A small nonpolar surface set among charged side chains asks a binder to exclude water in one place while accommodating charge right beside it. This site on the UPF0311 protein ABOZ73_06900 posed that problem, with an alanine-rich helix lying next to strands that bear arginine and glutamate.

Target sequence, possibly one domain of the protein: MRQDLSRRALIVTAGAASLTLAAQPSSAQPAAPSLVPVMTFRVEIGAGIEVGEVPGGRRRIVPIIGGRVDGDLKGTILPGGADWQTLRPDGMTEIWARYTIQPDGGGPAVIVTNPGVRKASAEVSARLAAGEDLDPSLYYFRASPVFETGAPALRWLTESVFVCAGERHPDHVALKIFRVT

Starting minibinder, 63 residues long: MEDKTPEESIKEVIEFFKEYFKKNKGDKKKLEKAVDNFFEEYPPGELFKDPQDLLDRVEKKIQ

Every structure and outcome here reflects a model's prediction, and none was measured in a laboratory.

At the outset, the binder's first two helices covered the target helix from Ala122 to Ala130. The end of its second helix and the following loop reached the target's arginines and the stretch from Leu87 to Asp90. Each mutant was made from the best design so far, called the template, and compared with it.

The first mutant changed Glu40 to Leu in the binder's second helix. The glutamate had formed a salt bridge and a backbone hydrogen bond with target Arg60. The mutant ranked better and became the template. Leucine kept the backbone bond and rested against target Glu50, while binder Phe39 lost its backbone bond to target Arg58. Removing a negative charge near Glu50 and adding nonpolar contact may have outweighed the lost salt bridge.

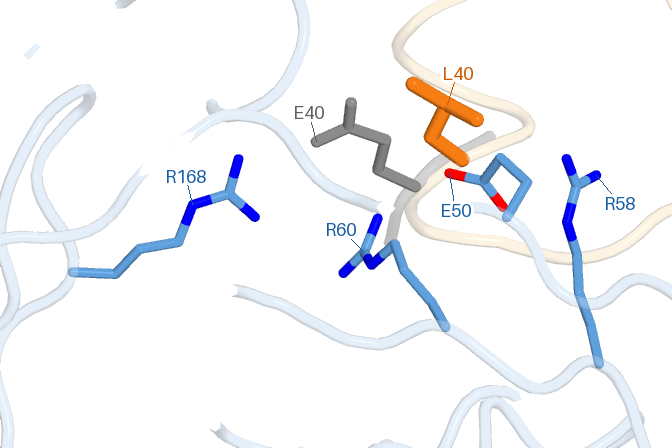
Glu40 to Leu, with the old side chain in gray, the new one in orange, and target Glu50, Arg58, Arg60 and Arg168 in blue. These views use one predicted model apiece and draw its polar contacts as dashes; some don't hold up in repeat predictions, and the text doesn't count them.

Gly45 to Ile, in the binder's loop, came together with Ile62 to Leu in its third helix. Neither original residue had consistently touched the target. The predicted effect was positive, and both changes were carried forward. Ile45 met target Pro89, Leu62 made no lasting contact, and binder Glu41 lost its salt bridge to target Arg118. Nonpolar contact with the proline ring is a plausible reason, but the changes were never separated.

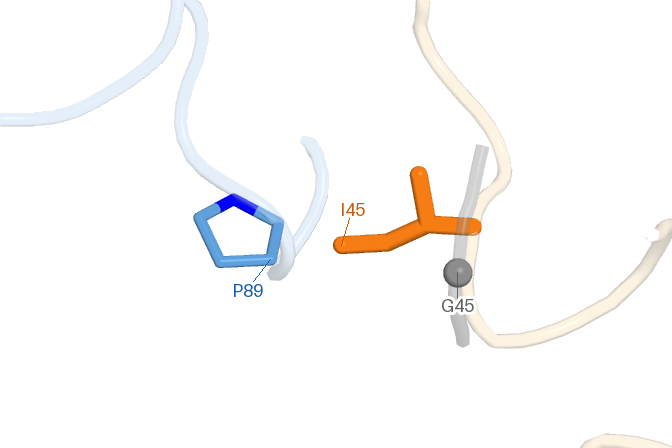
Gly45 to Ile, shown with target Pro89.

Asn37 to Trp altered a second-helix residue that lay against target Ala129. This change was expected to reduce affinity sharply and was dropped. Tryptophan still touched Ala129 and also reached target Ala47, while binder Glu41 gained a backbone hydrogen bond to target Arg60. These added contacts did not explain the result, though the bulky ring may have been hard to accommodate.

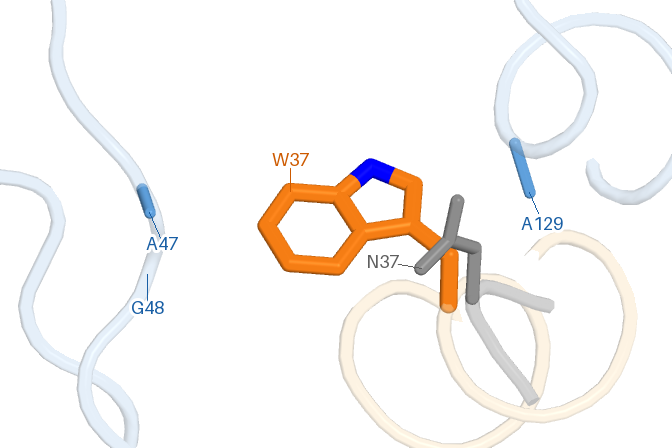
Asn37 to Trp, with target Ala47, Gly48 and Ala129.

Another second-helix mutant combined Phe38 to Tyr with Leu40 to Tyr. Phe38 had contacted target Ser125 and Ala126, and Leu40 had touched target Glu50. The pair ranked worse and was not kept. Tyr38 added contact with target Ala129 and a hydrogen bond to the backbone of target Ala122. Tyr40 left Glu50, lay against target Arg60 and hydrogen-bonded to the backbone of target Gly48. The new bonds perhaps failed to repay the cost of stripping water from the hydroxyls, but neither change could be blamed alone.

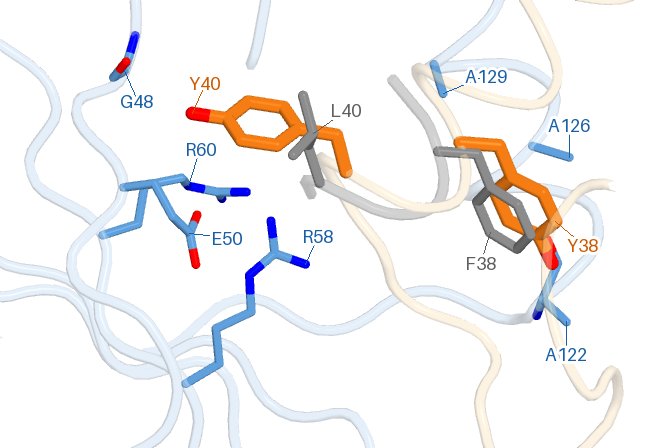
Phe38 to Tyr and Leu40 to Tyr, with target residues including Gly48, Glu50, Arg60, Ala122 and Ala129.

In the first helix, Glu12 to Val replaced a residue that touched target Glu123, with their like charges close together. The change was predicted to impair binding greatly, so the template stood. Valine still touched Glu123, and the contacts offered no clear explanation. Its lower helix propensity might have cost more than relieving the repulsion gained.

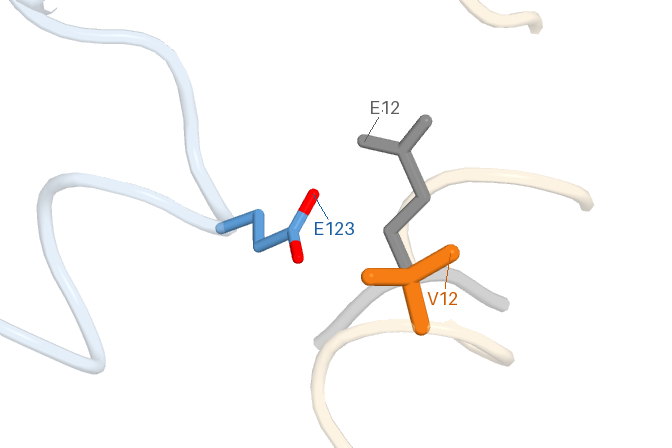
Glu12 to Val beside target Glu123.

Met1 to Gln changed the binder's N-terminal residue, which had no persistent contact with the target. The mutant ranked worse and was set aside. Glutamine made no such contact either. Binder Glu41 gained a backbone hydrogen bond to target Arg60, which left the decline unexplained.

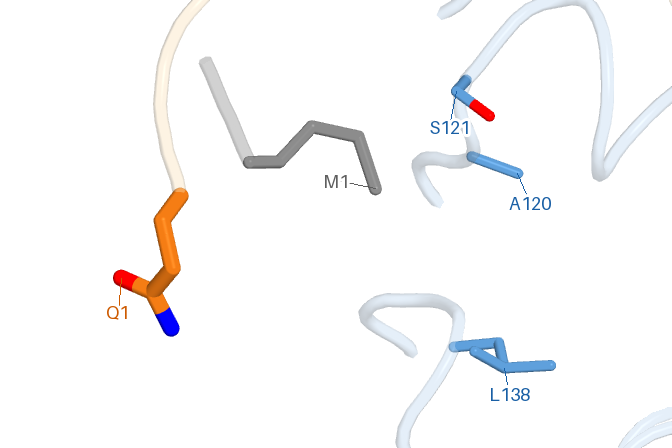
Met1 to Gln, with target Ala120, Ser121 and Leu138.

Tyr20 to Ile replaced a first-helix ring that rested on target Ala130. The predicted effect was strongly negative, and tyrosine stayed. The mutant could not be placed reliably on the target, so its contacts were unknown. A shorter, branched side chain probably could not cover the alanine as the ring had.

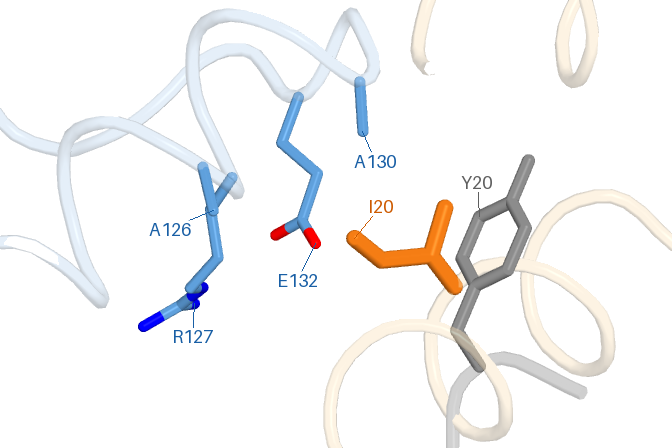
Tyr20 to Ile, with target Ala126, Arg127, Ala130 and Glu132.

One helical turn away, Phe16 to Arg changed a residue spanning target Ala126, Arg127, Ala130 and Glu132. This mutant was predicted to bind far worse and was discarded. Its position on the target was also uncertain. The likely problem was the loss of a broad nonpolar face, together with a new positive charge near Arg127.

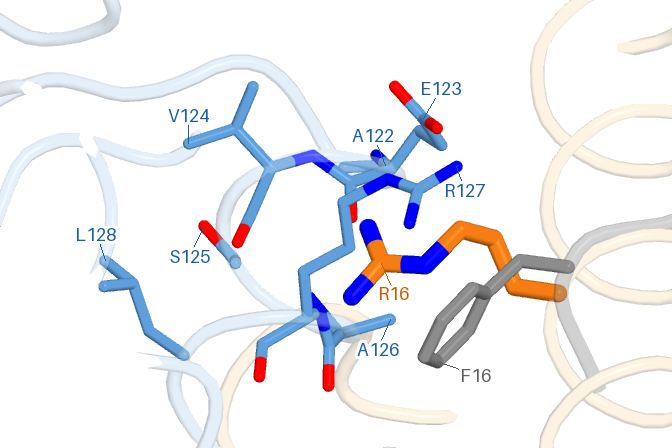
Phe16 to Arg, laid onto the template's pose, with target residues Ala122 through Leu128.

Tyr42 to Phe removed the hydroxyl from a binder loop residue that touched target Ser125 in the template. The change was expected to enhance affinity, and this mutant became the template. Phenylalanine contacted target Leu128 and Ala129 as well as Ser125. Next to it, binder Glu41 regained its salt bridge to target Arg118 and leaned against target Arg60. Without a hydroxyl needing water or a bonding partner, the ring could presumably settle further into nonpolar surroundings.

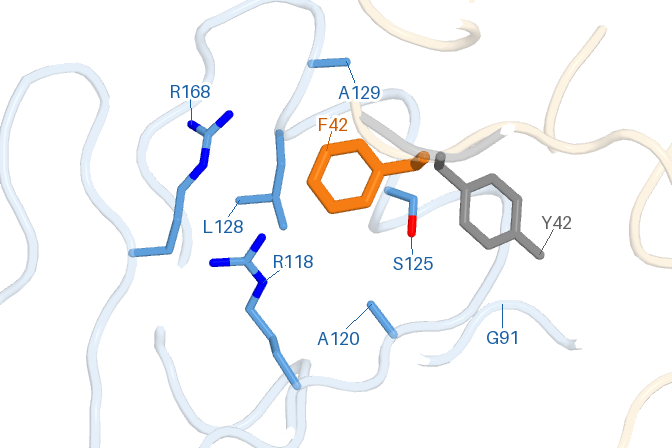
Tyr42 to Phe, with target residues including Arg118, Ser125, Leu128 and Ala129.

Phe39 to Lys and Leu40 to Ser were made together in the second helix. Phe39 had only grazed target Arg58, while Leu40 lay against target Glu50. The mutant ranked far worse and was dropped. Both new residues formed backbone hydrogen bonds to Arg58, but the Glu50 contact disappeared. The binder's loop also changed partners: Pro43 and Pro44 gained contacts with target Gly91 and Ala122, respectively, and Ile45 left target Pro89. Lost nonpolar packing may have been responsible, though each change's share was unknown.

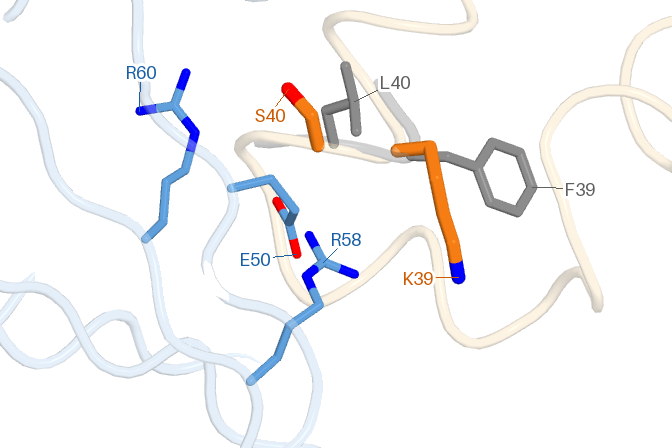
Phe39 to Lys and Leu40 to Ser, with target Glu50, Arg58 and Arg60.

Glu46 to Gly removed a loop side chain that only brushed target Pro89 and Asp90. The change was predicted to impair binding and was not adopted. Glycine had no stable contact with the target. Since little direct contact was lost, the glutamate may have mattered more for the loop's shape or solvation.

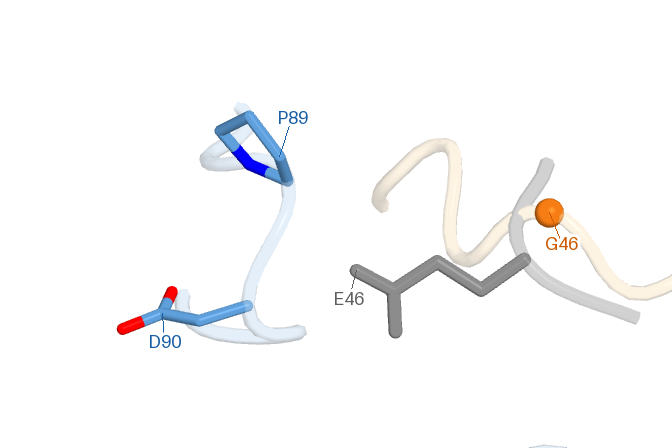
Glu46 to Gly, with target Pro89 and Asp90.

Ile10 to Thr changed a first-helix residue with no regular target contact. The mutant ranked about the same, and the template was retained. Threonine also stayed clear of the target, which probably explains the indifference.

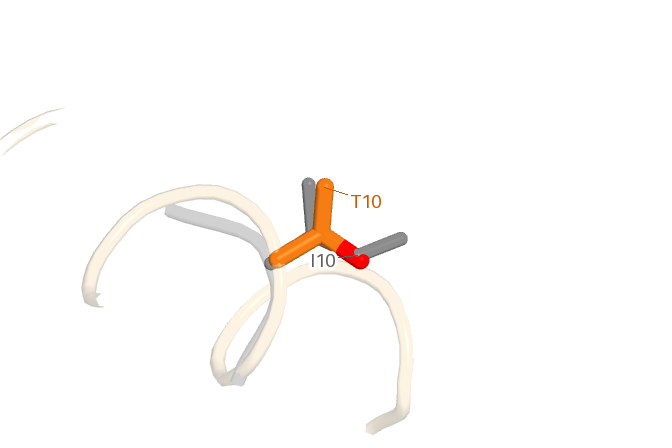
Ile10 to Thr, with no target residue near enough to draw.

Ile14 to Val shortened another first-helix residue lying off the interface. The predicted effect was roughly neutral, and isoleucine stayed. Valine did not engage the target either, and the binder apparently tolerated the small loss of bulk.

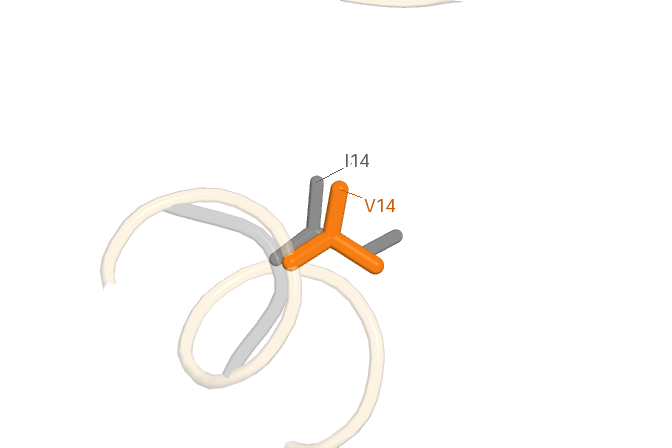
Ile14 to Val, with no target residue within drawing range.

Lys22 to Leu removed a first-helix charge that had no steady partner on the target. Predicted binding was essentially unchanged, so the change was not carried forward. Leucine found no partner either, although binder Glu46 settled against target Pro89. Position 22 was probably too far from the target to matter much.

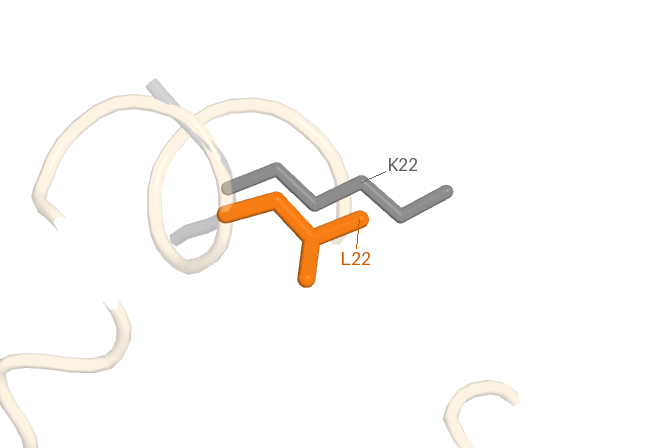
Lys22 to Leu, with no target residue close enough to show.

Glu46 to Phe put an aromatic ring at the loop position that lightly touched target Pro89 and Asp90. The mutant was predicted to bind far worse, and glutamate stayed. The ring lay against Pro89, a contact that did not account for the decline. Since glycine also ranked worse, this position may favor a charged, well-solvated side chain.

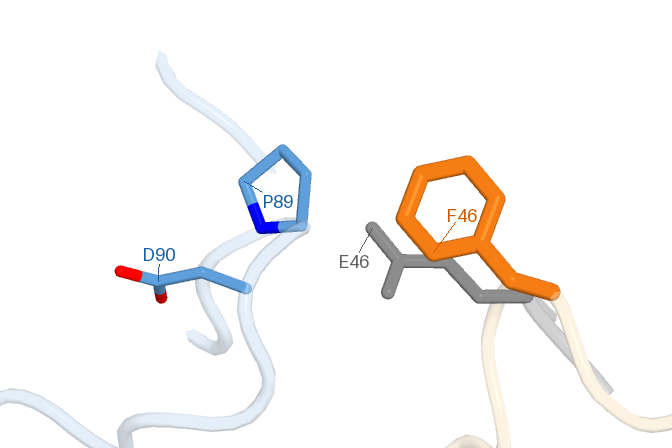
Glu46 to Phe, with target Pro89 and Asp90.

The best design overall carried Glu40 to Leu, Tyr42 to Phe, Gly45 to Ile and Ile62 to Leu. It ranked far better than the starting design, and its interface was predicted with confidence.

Final sequence: MEDKTPEESIKEVIEFFKEYFKKNKGDKKKLEKAVDNFFLEFPPIELFKDPQDLLDRVEKKLQ

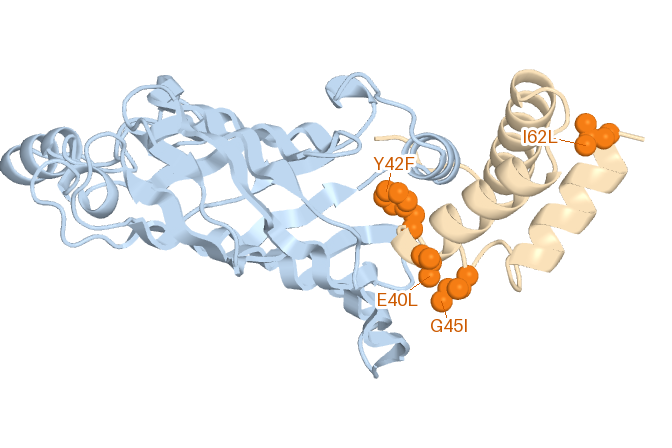
The whole final complex, with the target in pale blue, the binder in pale orange, and side chains that differ from the start as orange spheres.

The predictions favored aromatic cover for the target's alanine-rich helix, supplied by binder Phe16, Tyr20, Phe38 and Phe42, with phenylalanine preferred to tyrosine at 42. Binder Val13, Phe17, Ala34 and Asn37 completed that face. Beside it, the best design placed nonpolar Leu40, Pro43 and Ile45 against target Glu50, Leu87 and Pro89, respectively. Binder Glu41 paired with target Arg118 and Arg168, and binder Lys23 with target Glu132, although neither position was varied.

The predictions also favored keeping the binder's glutamates at 12 and 46 and, for no evident reason, its Met1. They argued against arginine at 16, isoleucine at 20 and tryptophan at 37, as well as tyrosines together at 38 and 40 or lysine at 39 combined with serine at 40. Extra hydrogen bonds or bulk did not reliably help, and the preferred binder had a well-fitted nonpolar face with charged residues around its edge.